Biochemist: The target is a zinc finger CHC2-type domain-containing protein from Lachnospiraceae, or possibly one domain of it: MFTLLQENVITIWKDKEDLNLNIFKEVKSAVSVKDAAIFYGMNLNRNGLCQCPFHNDKTPSLKVDIRYYCFGCGATGDVVDFVGKLFSLPPLAAANKIANDFGLDCGVLSPHKQSSKPTKQNSIILQKNNEYQIQRAFDLYVRDALFSLHEYREKLRMFKQNYAPTMEQGLDNCHPLFEEALMNLDRIDWMIDELTFGYRDEQINFINTYKGEIENVKRRNEELN

The starting design is a 63-residue minibinder: MKVSPDMTFQEVLDLAEDVIRQSVKDNPELRGLRPGSKPYYKLKRKVYKRLMKELRELREARR

Where does it sit?

Structural biologist: Its two helices cover a hydrophobic target patch that includes M167, L171, F178 and L182, bordered by acidic D172, E179 and D186. All structures and outcomes here are computed, with no measurements behind them.

Biochemist: Would the first trial, Q10->L with K49->R, weaken the binder's hold on the target or strengthen it?

Structural biologist: It is predicted to strengthen it, so both edits enter the parent sequence, our running best. On the binder's helix 1, Q10 only grazes the target, whereas leucine rests against target K160, Q161 and A164, plausibly burying more nonpolar surface. On helix 2, arginine preserves lysine's salt bridge to target D172.

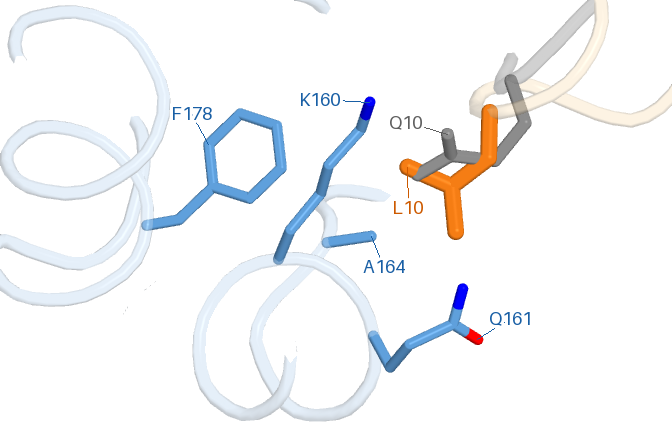
Q10->L, old side chain gray and new orange, with target K160, Q161, A164 and F178 in blue. Each close-up shows one of several predicted models, with close polar atoms joined by dashes; some don't hold up in repeat predictions, and the text doesn't count them.

Biochemist: What consequence do P35->S and Y41->S have?

Structural biologist: Predicted binding becomes much weaker. The binder's loop residue P35 touches target D186, while its Y41 hydrogen-bonds to target E179 and covers L182 and M183. Serines offer little packing surface, which may explain why no reliable pose emerges.

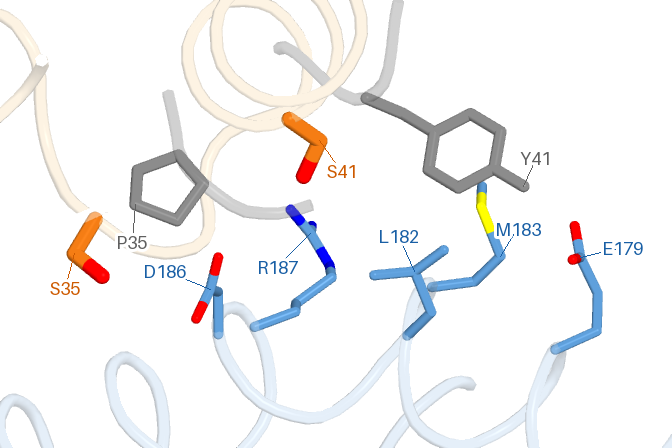
Y41->S and P35->S near target E179, L182, M183 and D186.

Biochemist: How do you rate M1->P with K25->R?

Structural biologist: Neutral, the prediction suggests, so the parent sequence stays. Neither position holds a lasting target contact before or after.

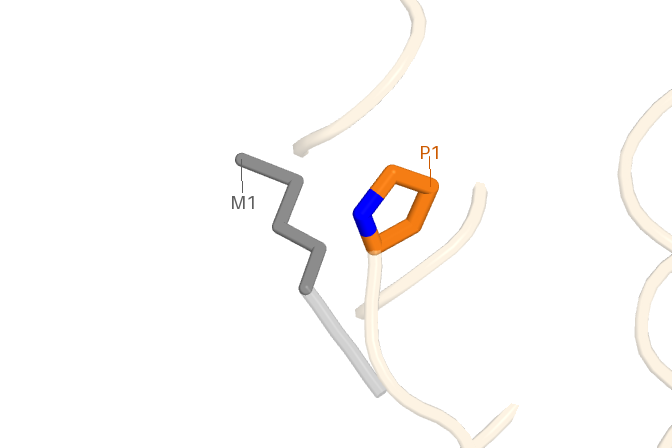
M1->P, with no target residue close enough to draw.

Biochemist: Should the combination L10->Q, E17->W, P35->Y and R49->V be avoided?

Structural biologist: Yes, predicted binding drops sharply. It removes the side chains forming salt bridges to target K160 and D172, undoes the binder's new leucine and puts a bulky ring near target D186. The variant cannot be placed with confidence.

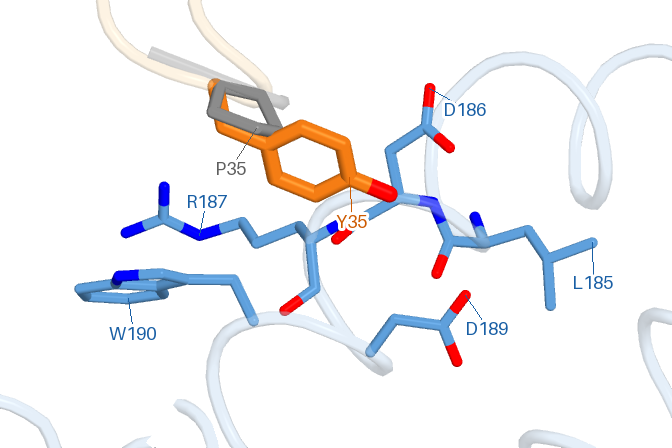
P35->Y laid onto the earlier pose, near target D186, R187 and W190.

Biochemist: Hypothetically, would L13->I, R34->F, R45->L and M52->L help or hurt?

Structural biologist: They are predicted to help greatly, and all are carried forward. The pose shifts, bringing binder Y48 onto target L182 and binder R56 onto target M167. The edited residues explain little: I13 loosens its hold on target L182, F34 newly brushes target R187, L45 gives up a salt bridge to target D172, and L52 stays on target M167.

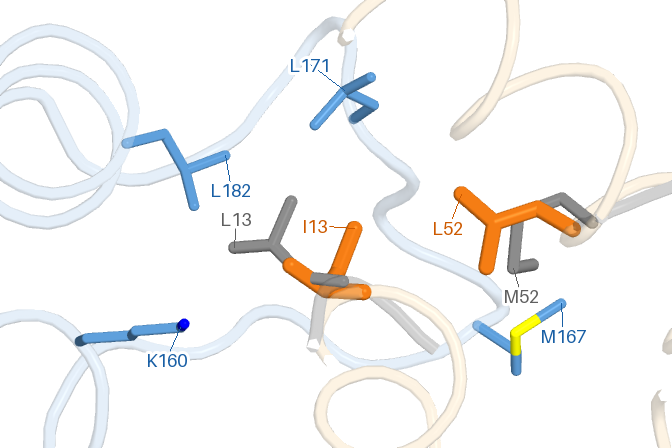
L13->I and M52->L, with the old binder laid onto the new pose, near target K160, M167 and L182.

Biochemist: What do F9->L, L10->E, Y48->W and R56->T do to binding?

Structural biologist: Computed binding falls steeply, with no dependable pose. In the parent sequence all four positions lie against the target, F9 most broadly, among target P165, M167, L171 and F178. Losing that ring or placing a charge beside it could be costly, but the effects are entangled.

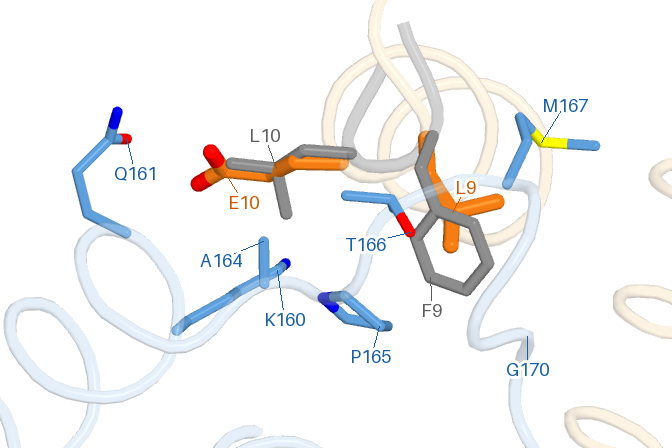
F9->L and L10->E laid onto the earlier pose, near target K160, A164, P165 and M167.

Biochemist: Rate D14->Q with L51->F.

Structural biologist: Beneficial in the prediction, and both join the parent sequence. Glutamine surrenders a salt bridge to target K160, but phenylalanine reaches target L5, which leucine does not. Elsewhere, the binder's loop gains bonds to target Q6, K14 and V108, so broader engagement may outweigh the loss.

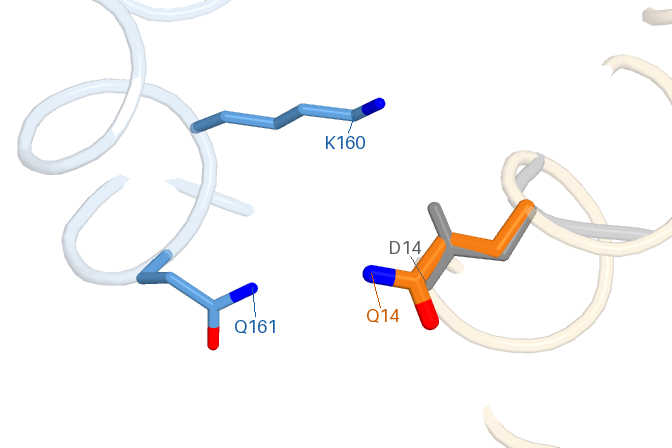
D14->Q, with the old binder laid onto the new pose, beside target K160 and Q161.

Biochemist: Should we avoid combining F9->L, I20->L, L30->V and R59->L?

Structural biologist: Yes, modelled binding is far weaker. The binder moves, and its L9 retains only target P165 and M167. Positions 20 and 30 release target V9 and W13, and 59 loses a marginal contact. Shape seems to matter even among hydrophobic side chains.

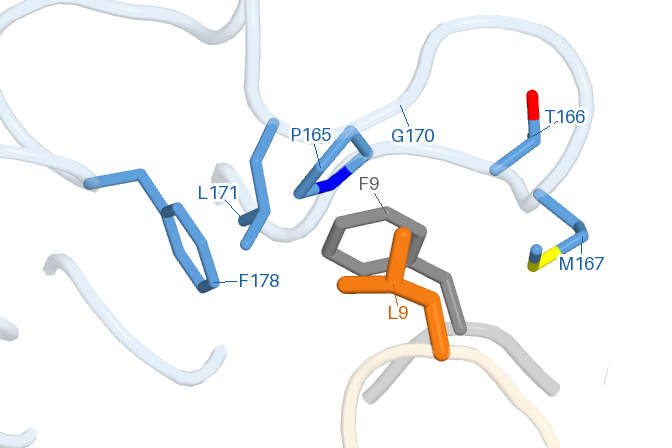
F9->L among target P165, M167, L171 and F178.

Biochemist: Would S23->L, K46->I, L55->H and R56->M loosen the binder's grip or tighten it?

Structural biologist: They loosen it greatly, as modelled. The binder's small S23 fits against target Q6 and V9, and its K46 pairs with target D18. Their replacements lose these contacts in a shifted pose, perhaps through crowding and lost charge. H55 still meets target M167, but M56 does not.

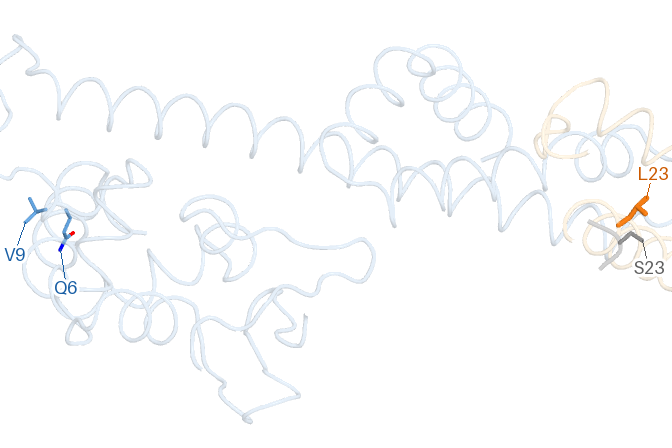
S23->L beside target Q6 and V9.

Biochemist: What follows from D26->E with F34->R?

Structural biologist: Predicted binding is essentially unchanged, and neither is kept. Binder D26's hydrogen bond to target Q6 disappears, as does F34's packing along target G107 to P111 and W190. The contacts don't explain this tolerance.

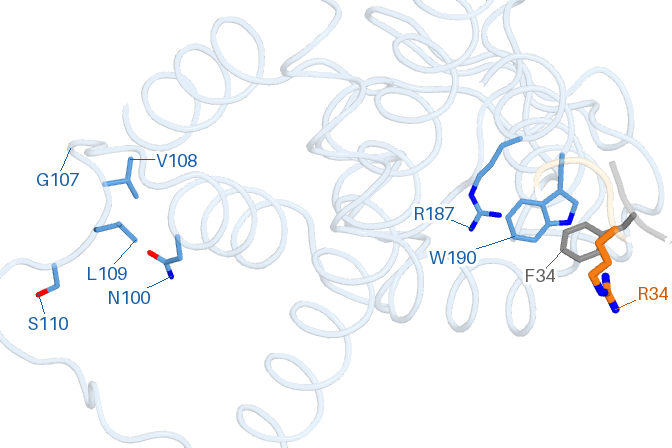
F34->R near target G107, V108, S110 and W190.

Biochemist: How does a trial of I13->F, R49->K, F51->L and L55->H rate?

Structural biologist: Very harmful, by prediction. F13 packs more fully against target K160, F178 and L182, and H55 keeps target M167. However, K49 scarcely reaches target D172 and L51 lets go of target L5, losses that may dominate.

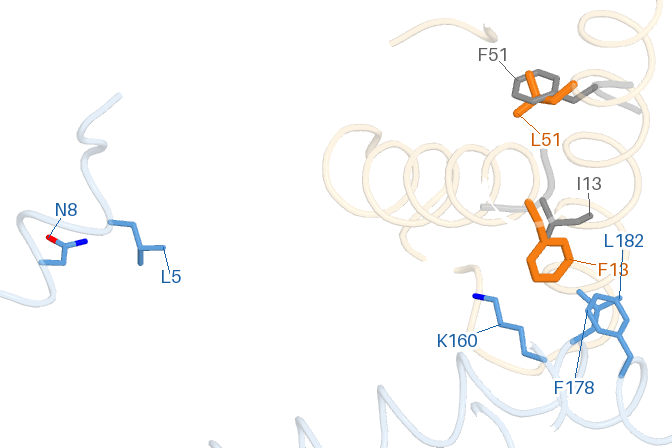
I13->F and F51->L with target L5, K160, F178 and L182.

Biochemist: Should G36->F, K38->L, K42->M and R59->M be avoided together?

Structural biologist: Yes, expected binding drops. F36 exchanges a backbone hydrogen bond to target R187 for packing there and on target W190. Replacing the lysines loses a backbone bond to target D105 and contact with target L19, while position 59 stays peripheral. The added packing apparently doesn't compensate.

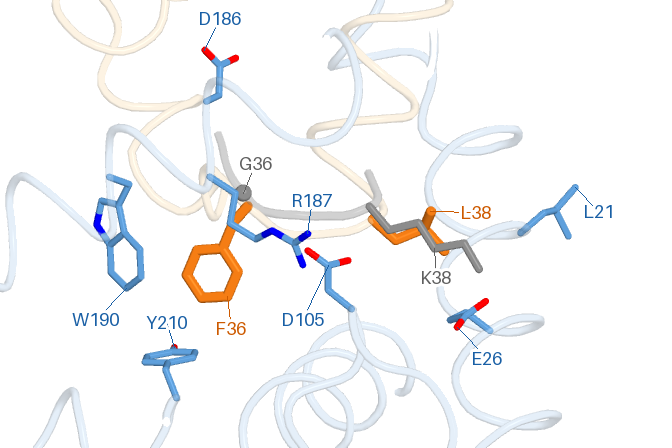
G36->F and K38->L near target D105, R187 and W190.

Biochemist: Would Q22->T with L43->W improve binding or worsen it?

Structural biologist: It is predicted to worsen greatly. Q22 lies against target F2, and L43 nestles among target V9, I12, W13 and L19. Neither replacement holds on, and the binder shifts. Tryptophan may be too large for that space.

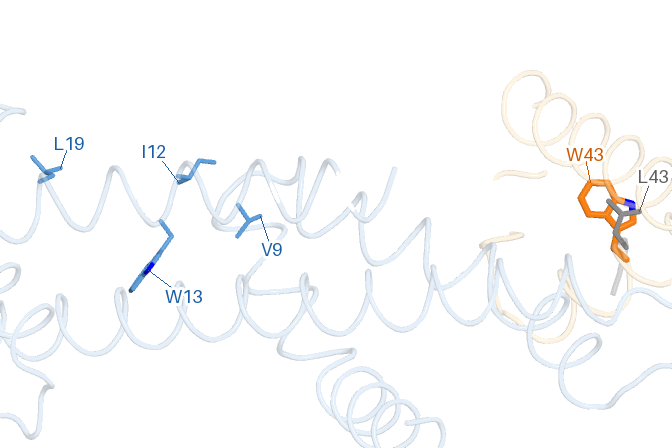
L43->W among target V9, I12, W13 and L19.

Biochemist: What effect do K44->Y and V47->A have?

Structural biologist: Computed binding becomes far weaker, and placement is uncertain. Tyrosine cannot reproduce K44's salt bridge to target D186, and alanine probably underfills V47's place against target V9 and I12.

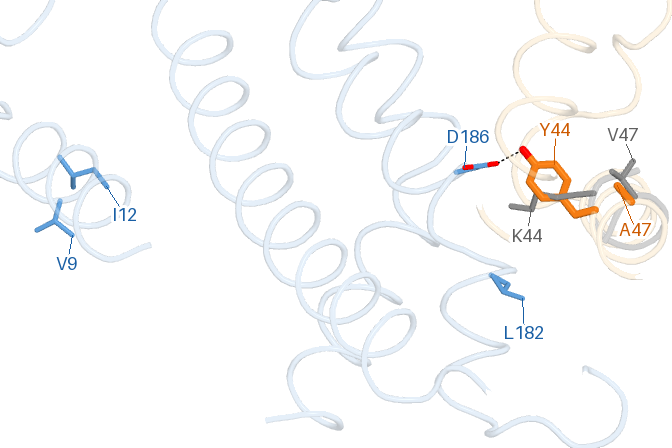
K44->Y and V47->A with target V9, I12, L182 and D186.

Biochemist: Rate F9->W with E17->N.

Structural biologist: Strongly harmful in the prediction, which finds no convincing pose. Tryptophan may overfill F9's niche between target P165 and F178, while asparagine lacks the charge that pairs binder E17 with target K160.

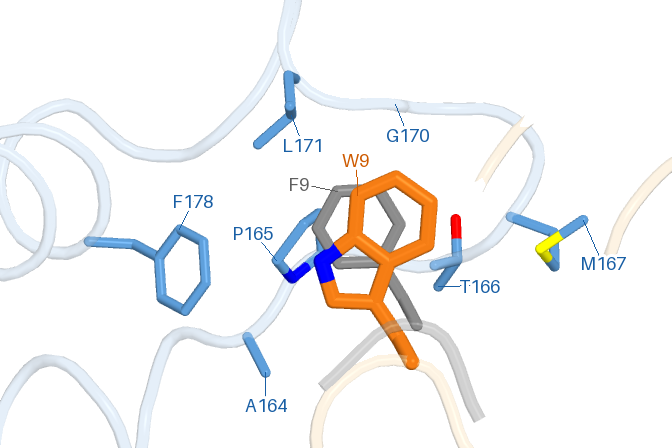
F9->W among target P165, M167, L171 and F178.

Biochemist: Is the set S23->L, L33->A, F34->G and K46->I one to avoid?

Structural biologist: Yes, modelled binding plunges. The pose changes and all four positions disengage, including L33 from target W13 and V108. S23->L and K46->I also appear in an earlier unfavorable trial, which casts suspicion on them without isolating either.

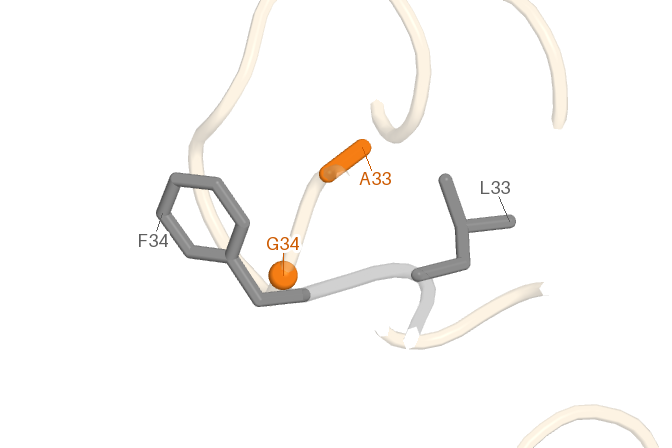
F34->G and L33->A, with the old binder laid onto the new pose and no target residue close enough to draw.

Biochemist: Would G32->P with F34->W give a weaker binder or a stronger one?

Structural biologist: A weaker one, by prediction. G32's backbone hydrogen bond to target S110 vanishes, and W34 keeps only target W190. Since an earlier trial tolerates arginine at 34, proline is the likelier cause: it restricts the backbone and lacks an amide hydrogen.

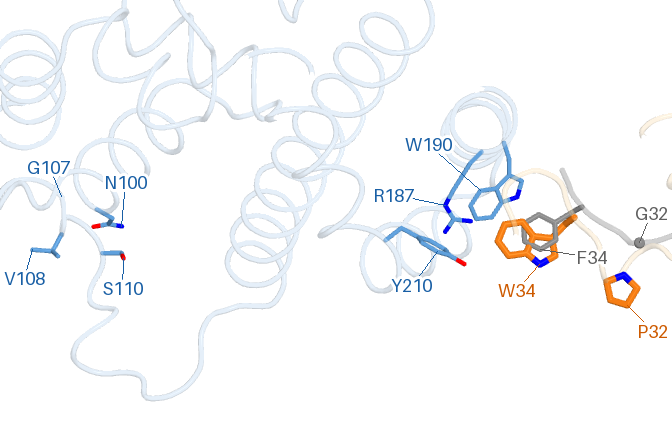
F34->W and G32->P near target V108, S110 and W190.

Biochemist: Which design comes out best overall?

Structural biologist: The parent sequence carrying Q10->L, L13->I, D14->Q, R34->F, R45->L, K49->R, L51->F and M52->L, which has a confidently modelled interface and far better predicted binding than the start: MKVSPDMTFLEVIQLAEDVIRQSVKDNPELRGLFPGSKPYYKLKLKVYRRFLKELRELREARR

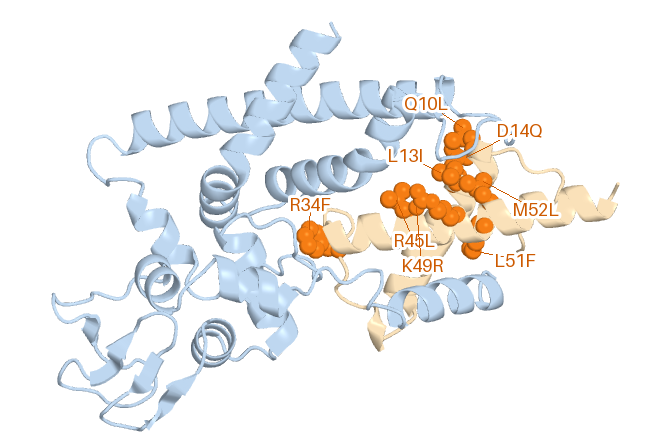
The whole final complex, target pale blue and binder pale orange, with side chains that differ from the start as orange spheres.

Biochemist: What does this target want from a binder?

Structural biologist: The predictions favor covering two hydrophobic surfaces with well-fitted side chains. Binder F9, L10, Y41, Y48, L52 and L55 occupy the patch around target M167, F178 and L182. Binder I20, L43, V47 and F51, with small S23, meet the target's N-terminal helix. Complementary charges border these surfaces: binder E17, K44, K46 and R49 face target K160, D186, D18 and D172, respectively. The binder's loop adds backbone hydrogen bonds through G32 and G36, while position 34 appears more forgiving.

The predictions disfavor combinations that resize binder F9, enlarge S23 or L43, shrink Y41 or V47, remove those charges or replace the loop glycines. Because every trial combines edits, each single-position preference remains an inference.